# Interface chemistry of a minibinder against a DUF3757 protein

The target was a DUF3757 domain-containing protein from the Telluria group.

Target sequence: MKHAAAMLCAALATGGARAQKEEIVCPPAILASTTVTTAEGWEPVGGAAEYKLEHAQLFSGHPSDSVQVTPDESSKGKSLITQWRIKHEQAPEFWIGCAYRDTTVVLARKLDTHVSRCVARYDQSDGPPPGHLQSLTCS

Starting binder sequence: MSDRRREYLARFRHGGEVHEVILVMRDGYLEPQVTDDYELYYDRISRRFYARRGDIRSLLQRFVRLR

All structures and changes in binding described here were computed, and none was measured.

## The edge strand and its surroundings

The first variant carried V18E/D55E/I56L. Binder V18 had no lasting target contact, D55 bonded to the backbone of target T70 and to K87 and Q90, and binder I56 rested against target V67 and Q90. Predicted affinity stood above that of the starting design, and all three edits were carried forward. E55 kept those bonds and added a hydrogen bond to T70, L56 lay against V67 and V69, and E18 stayed out of contact. Leucine's more hydrophobic surroundings may have helped, but no edit was isolated.

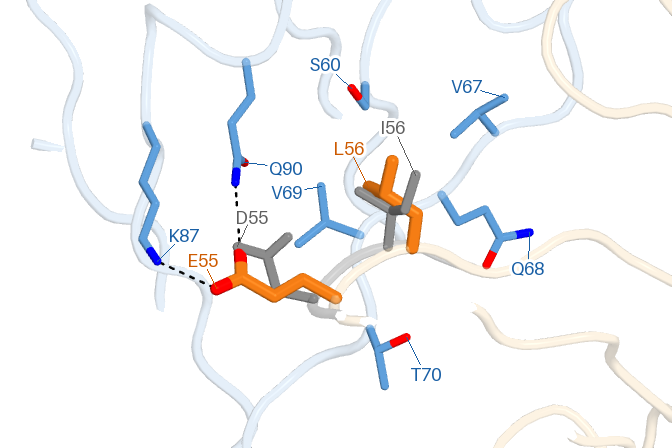
D55E/I56L near target V67, V69, T70, K87 and Q90, with old side chains gray, new ones orange and target residues blue. In every panel, a dashed line is a polar contact in that particular model; the discussion ignores those that don't recur across predictions.

P32N/L59P replaced a loop proline without steady target contact and a strand leucine that grazed target T104. The binder was predicted to grip more tightly than the best design so far, and both edits were kept. N32 remained out of contact, P59 brushed target S66 and Q68, and binder H14 eased away from target V67. These contacts did not explain the gain.

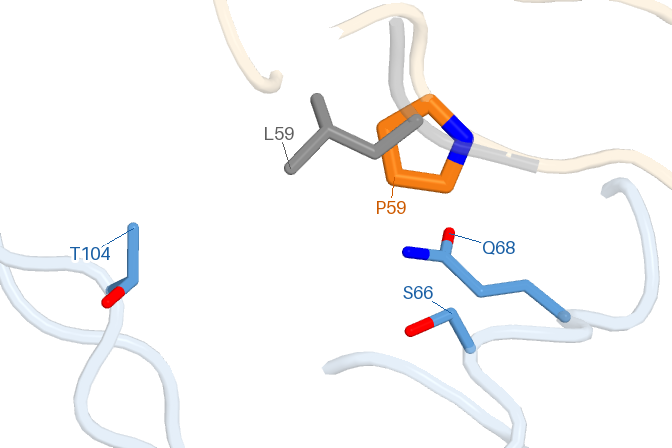
L59P beside target S66, Q68 and T104.

Y41A/R57K altered a tyrosine that skimmed target T70 and an arginine that lay across target Q68 and T70, holding Q68 by backbone pairing and a further hydrogen bond. The modelled binder became weaker, and the edits were dropped. K57 preserved the pairing and packing but lost the further bond, while A41 had no stable contact. Lysine may have been a poor substitute for the guanidinium group, although Y41A could have contributed.

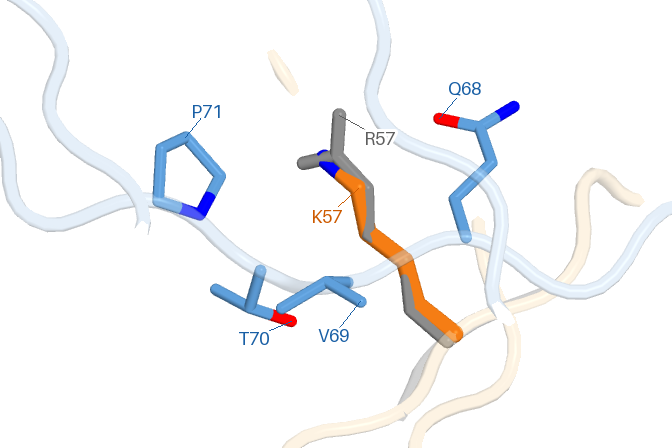
R57K beside target Q68, V69, T70 and P71.

R57S changed only that arginine over target Q68 and T70. What emerged was looser predicted binding than in the best design so far. Serine kept the backbone pairing and hydrogen-bonded to T70, but no longer covered either residue, and binder I45 traded target E73 and P130 for Y122. A short polar side chain apparently could not replace arginine's packing and its bond to Q68.

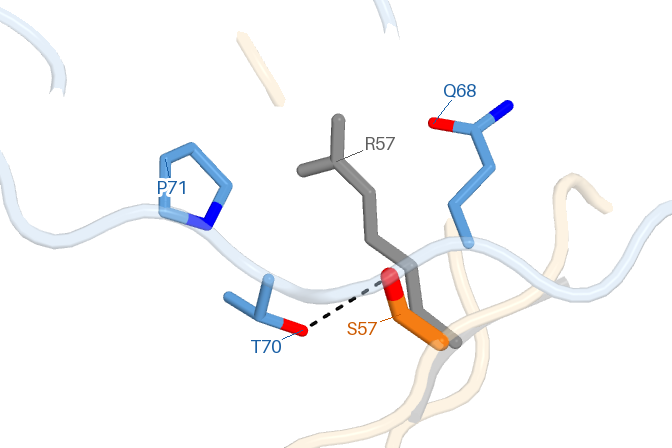
R57S beside target Q68, T70 and P71.

## The binder loop and the neighboring sheet

R44N/I45F edited a loop in which R44 grazed target P129 and I45 nestled among target H55, E73, L80 and P130. The computed verdict was reduced binding. N44 still grazed P129, and F45 extended the isoleucine's contacts to target T82 and Y122. A broader footprint was therefore not sufficient: the ring may have fitted awkwardly, or the lost positive charge may have mattered.

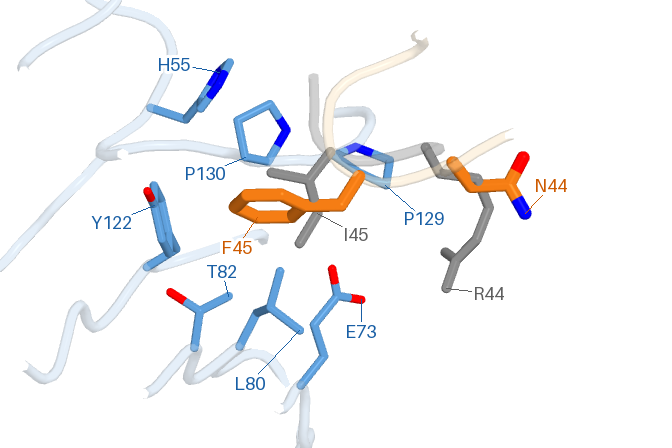
R44N/I45F among target H55, E73, L80, T82, Y122, P129 and P130.

R52T/S58L replaced an arginine lightly touching target T70 and a serine hydrogen-bonded to the backbone of target S66. The predicted effect on affinity was strongly detrimental. The variant could not be placed reliably on the target, so its contacts were unknown. Leucine has no hydroxyl to offer the target backbone, but that loss could not be separated from the shortening of residue 52.

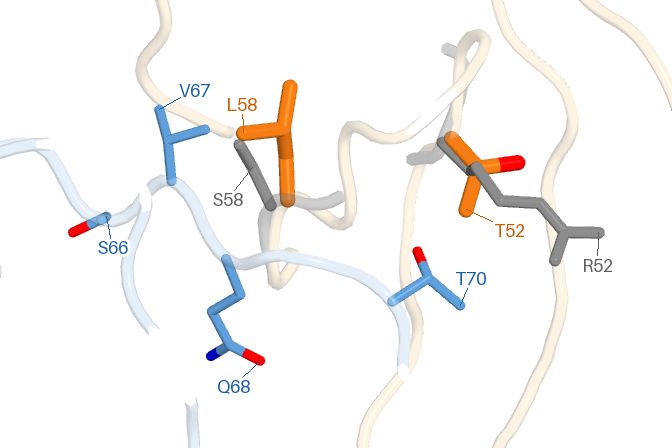
R52T/S58L laid onto the earlier design's pose, beside target S66, V67, Q68 and T70.

I45N/R57I/S58M changed the isoleucine against target L80, the arginine across target Q68 and T70, and the serine bonded to target S66. Predicted affinity fell far below that of the best design so far. No dependable binding arrangement emerged. Putting a polar group into a packed site while stripping hydrogen-bonding groups from the strand plausibly disturbed both regions.

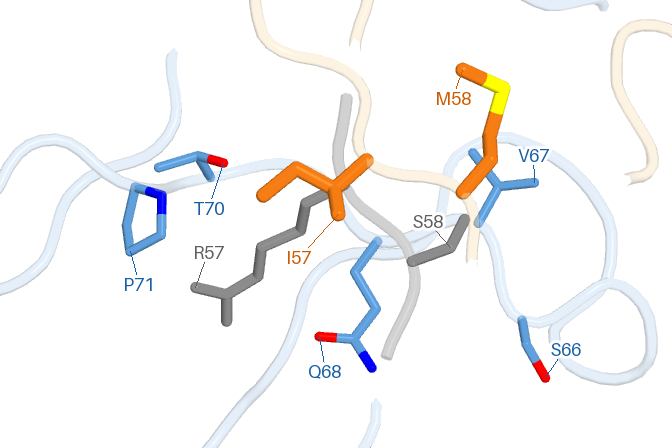
R57I/S58M near target S66, V67, Q68, T70 and P71.

H14F replaced a histidine in the binder's first strand that only just reached target V67. The binder was expected to hold the target more tightly than the best design so far, and the edit was retained. F14 touched V67 only lightly too. Elsewhere, binder I45 exchanged target H55 and P130 for Y122, and binder R47 settled against target P129. A nonpolar ring may have suited the valine, though the benefit could also have been indirect.

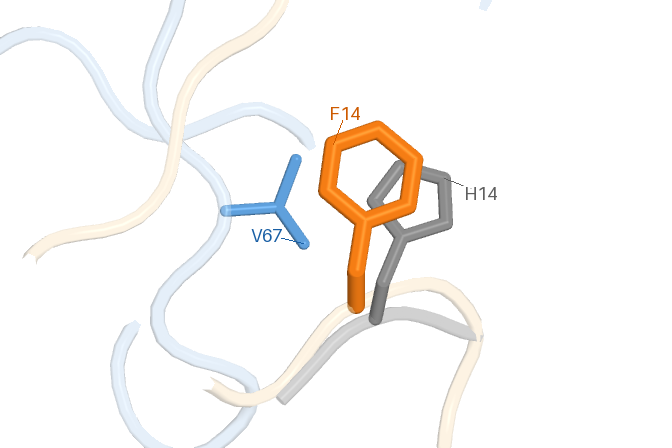
H14F beside target V67.

R13L/R52L/R57L replaced three arginines: R13 skirted target S64 through V67, R52 now leaned on target T70, and R57 held target Q68 and T70. In the prediction, the design became a much weaker binder. Its position on the target was uncertain. Hydrophobic bulk seemingly could not stand in for long, charged hydrogen-bond donors along this largely polar stretch.

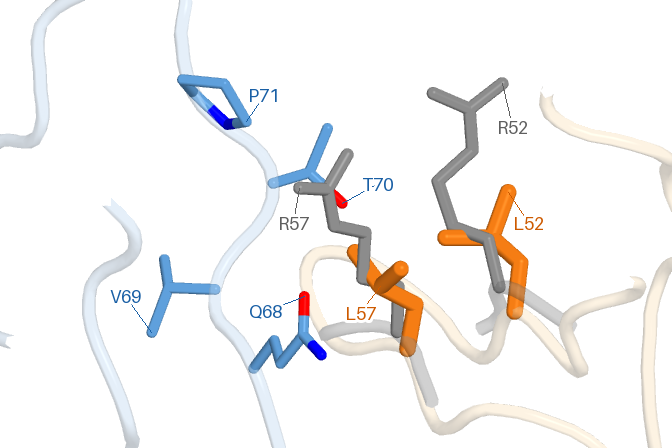
R52L/R57L near target Q68, V69, T70 and P71.

R57G removed the side chain spanning target Q68 and T70 altogether. The result was far looser computed binding, with no trustworthy model of the complex. Glycine can still form backbone hydrogen bonds, but it offers almost no packing and makes a strand more flexible, which may explain why it cost more than serine had.

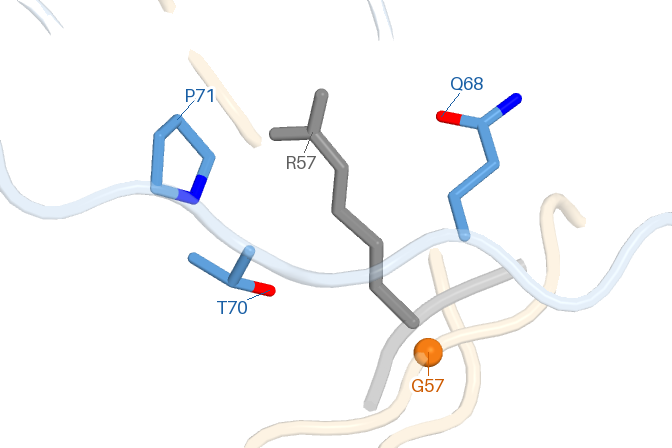
R57G beside target Q68, T70 and P71.

F14L/S58K changed the ring near target V67 and the serine bonded to the backbone of target S66. The prediction came down on the side of reduced binding. L14 had no persistent contact, K58 bonded instead to the backbone of target D65, and binder E55 lost its hydrogen bond to target Q90. Either the missing ring or the redirected bond could have been responsible.

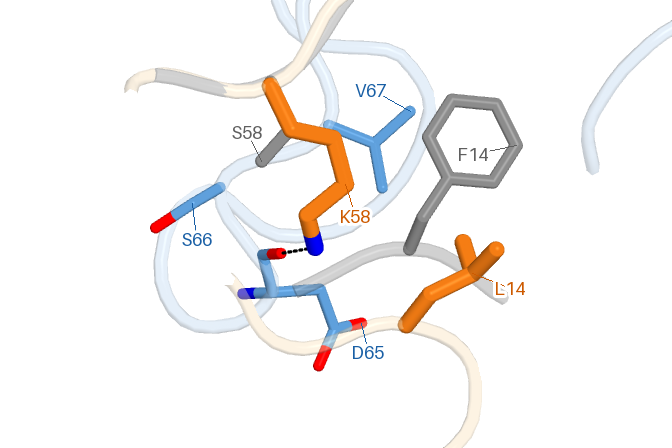
F14L/S58K near target D65, S66 and V67.

Y50F removed the hydroxyl from a strand tyrosine that brushed target Q68. Essentially no effect on affinity was predicted, and Y50 stayed. F50 sat more fully against Q68 and binder I45 regained target H55, while binder R48 lost a hydrogen bond to the backbone of target T103. The hydroxyl appeared dispensable, or these changes offset one another.

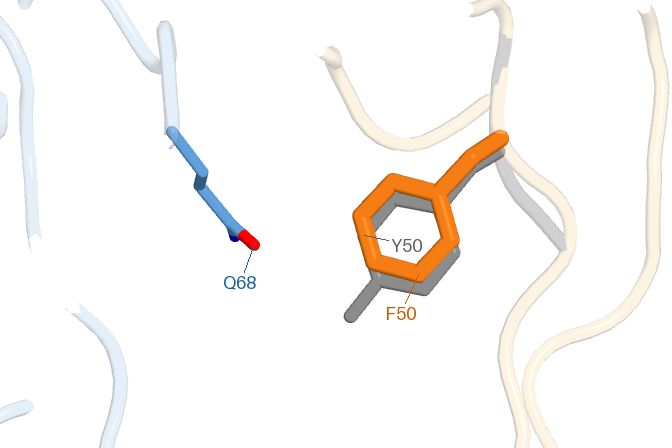
Y50F beside target Q68.

## The patch around target E73 and L80

R44L/I45F altered the loop where R44 by then formed a salt bridge with target E73 and I45 rested on target E73, L80 and Y122. Modelled affinity stood below that of the best design so far. L44 merely grazed target P129, while F45 added target H55, T82 and P130, and binder R47, R52 and E55 each lost a contact. The broken salt bridge was a plausible cause. Because both phenylalanine variants also removed R44, the ring's own effect remained unresolved.

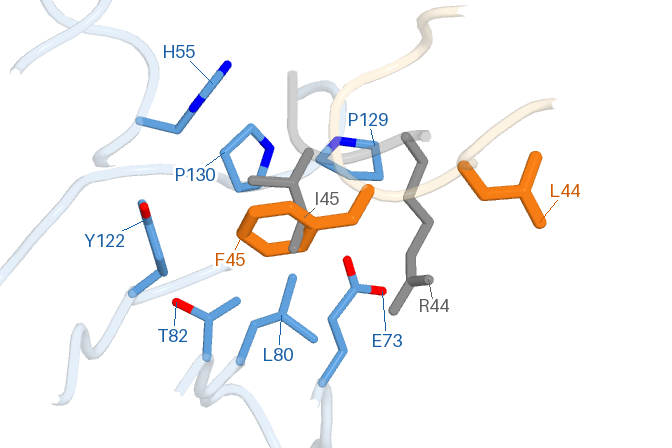
R44L/I45F among target H55, E73, L80, T82, Y122, P129 and P130.

I45A shortened only the isoleucine lying on target E73, L80 and Y122. The binder was predicted to grip more loosely than the best design so far. Alanine made only glancing contact with target H55, E73, L80 and P130, and binder E55 lost its bond to target Q90. A methyl group was probably too small to fill this patch.

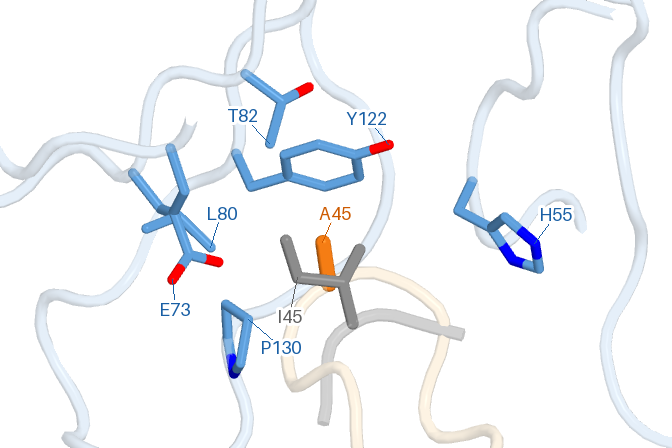
I45A among target H55, E73, L80, T82, Y122 and P130.

I45P/S46V/R47Q changed the same isoleucine, a serine against target H55, and an arginine that bridged to target E54 and lay on P129, close to the like charge of target R101. The design became a weaker predicted binder. P45 held E73 and L80 but not Y122, V46 added target P130, and Q47 kept only P129. Binder R48 took over the E54 salt bridge but lost its bond to target T103, and binder R44 parted from E73. Relieving the repulsion apparently did not repay the losses.

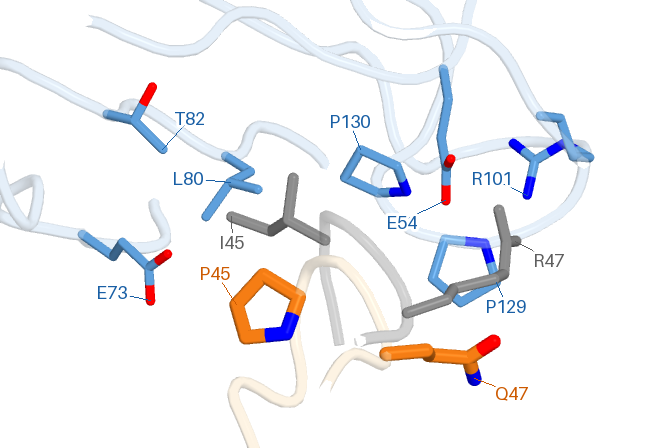
I45P/R47Q near target E54, E73, L80, R101 and P129.

## The surface along target V67 to T70

R52V shortened the binder arginine resting on target T70. What followed in the model was looser binding. Valine scarcely reached T70, binder R47 came off target P129, and binder E55 lost its bond to target Q90. Reach seemed to matter here, in keeping with the earlier combinations containing T52 or L52.

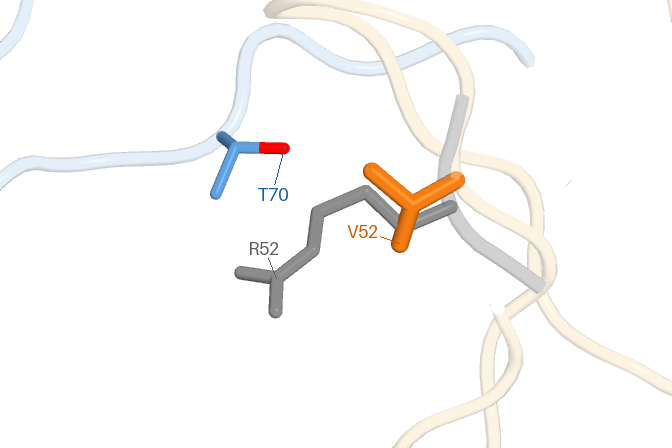
R52V beside target T70.

F14N/Y50L replaced the aromatic residues that lightly touched target V67 and Q68, respectively. The computed verdict was reduced binding. Both light contacts persisted, but binder I45 shifted from target Y122 to H55 and P130, and binder R47 and E55 lost target P129 and Q90, respectively. The changes at I45 and R47 reversed those seen with H14F, suggesting that F14 helped seat the binder, although Y50L may have shared the cost.

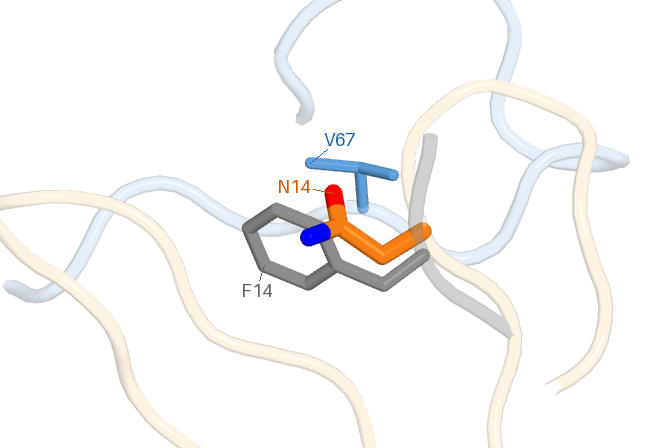
F14N beside target V67.

Y50W enlarged the ring at the edge of target Q68. The expected effect on affinity was severely detrimental. Tryptophan packed against Q68, and contacts with target K87 and P130 appeared, but binder R44, I45 and S46 lost their hold on target E73, Y122 and H55, respectively. The bulky indole may have displaced the loop from its preferred position.

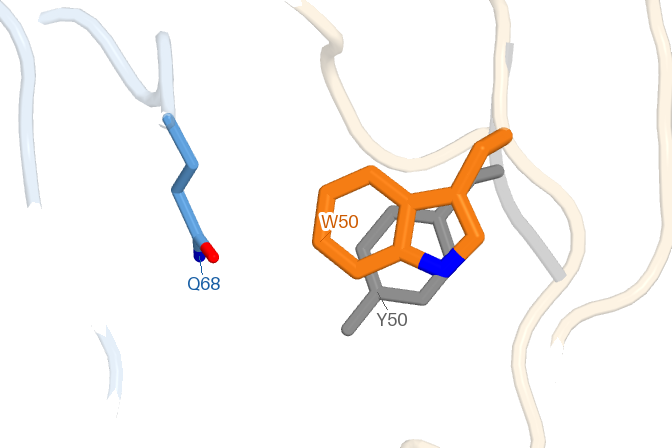
Y50W beside target Q68.

E55D restored aspartate where binder E55 bonded to target T70 and Q90 and formed a salt bridge with K87. Predicted affinity stood about level with that of the best design so far, and E55 was kept. Aspartate reproduced all these bonds, while binder I45 and L56 picked up target H55 and Q90, respectively. Either acid seemed adequate, hinting that the first variant's gain owed more to V18E or I56L.

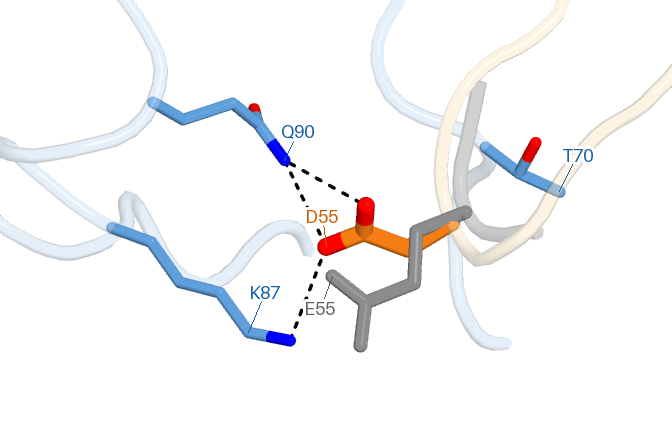
E55D beside target T70, K87 and Q90.

## The whole interface

The best design overall carried H14F/V18E/P32N/D55E/I56L/L59P. It was predicted to bind far better than the starting design, and its interface was modelled with confidence.

Final binder sequence: MSDRRREYLARFRFGGEEHEVILVMRDGYLENQVTDDYELYYDRISRRFYARRGELRSPLQRFVRLR

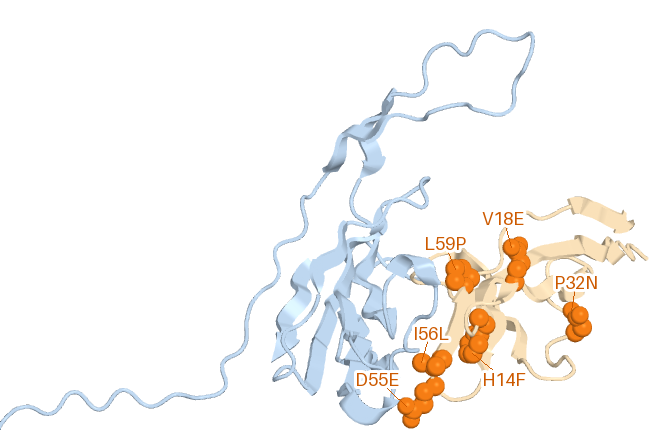
The final complex, with the target pale blue, the binder pale orange and side chains that differ from the start as orange spheres.

The predictions favored a binder whose residues 55 to 58 ran along target S66 to T70. Arginine at 57 was the best-supported requirement, combining packing with hydrogen bonding to Q68. Around it, the favored design had an acid of either length at 55 for target K87 and Q90, leucine at 56 against target V67 and V69, and serine at 58, though the last two were tested only in combinations. A long arginine at 52, phenylalanine at 14, and tyrosine or phenylalanine at 50 supported this region. E18, N32 and P59 accompanied gains without an established role.

In the loop, the predictions favored a medium-sized hydrophobic residue, isoleucine, at 45 against target L80 and Y122, with arginines at 44 and 47 facing target E73 and E54, although neither arginine was edited alone. They disfavored alanine at 45, tryptophan at 50, and shorter or nonpolar replacements at 52 and 57, especially glycine at 57. Extra packing from a larger ring brought no predicted benefit when polar contacts were lost alongside it.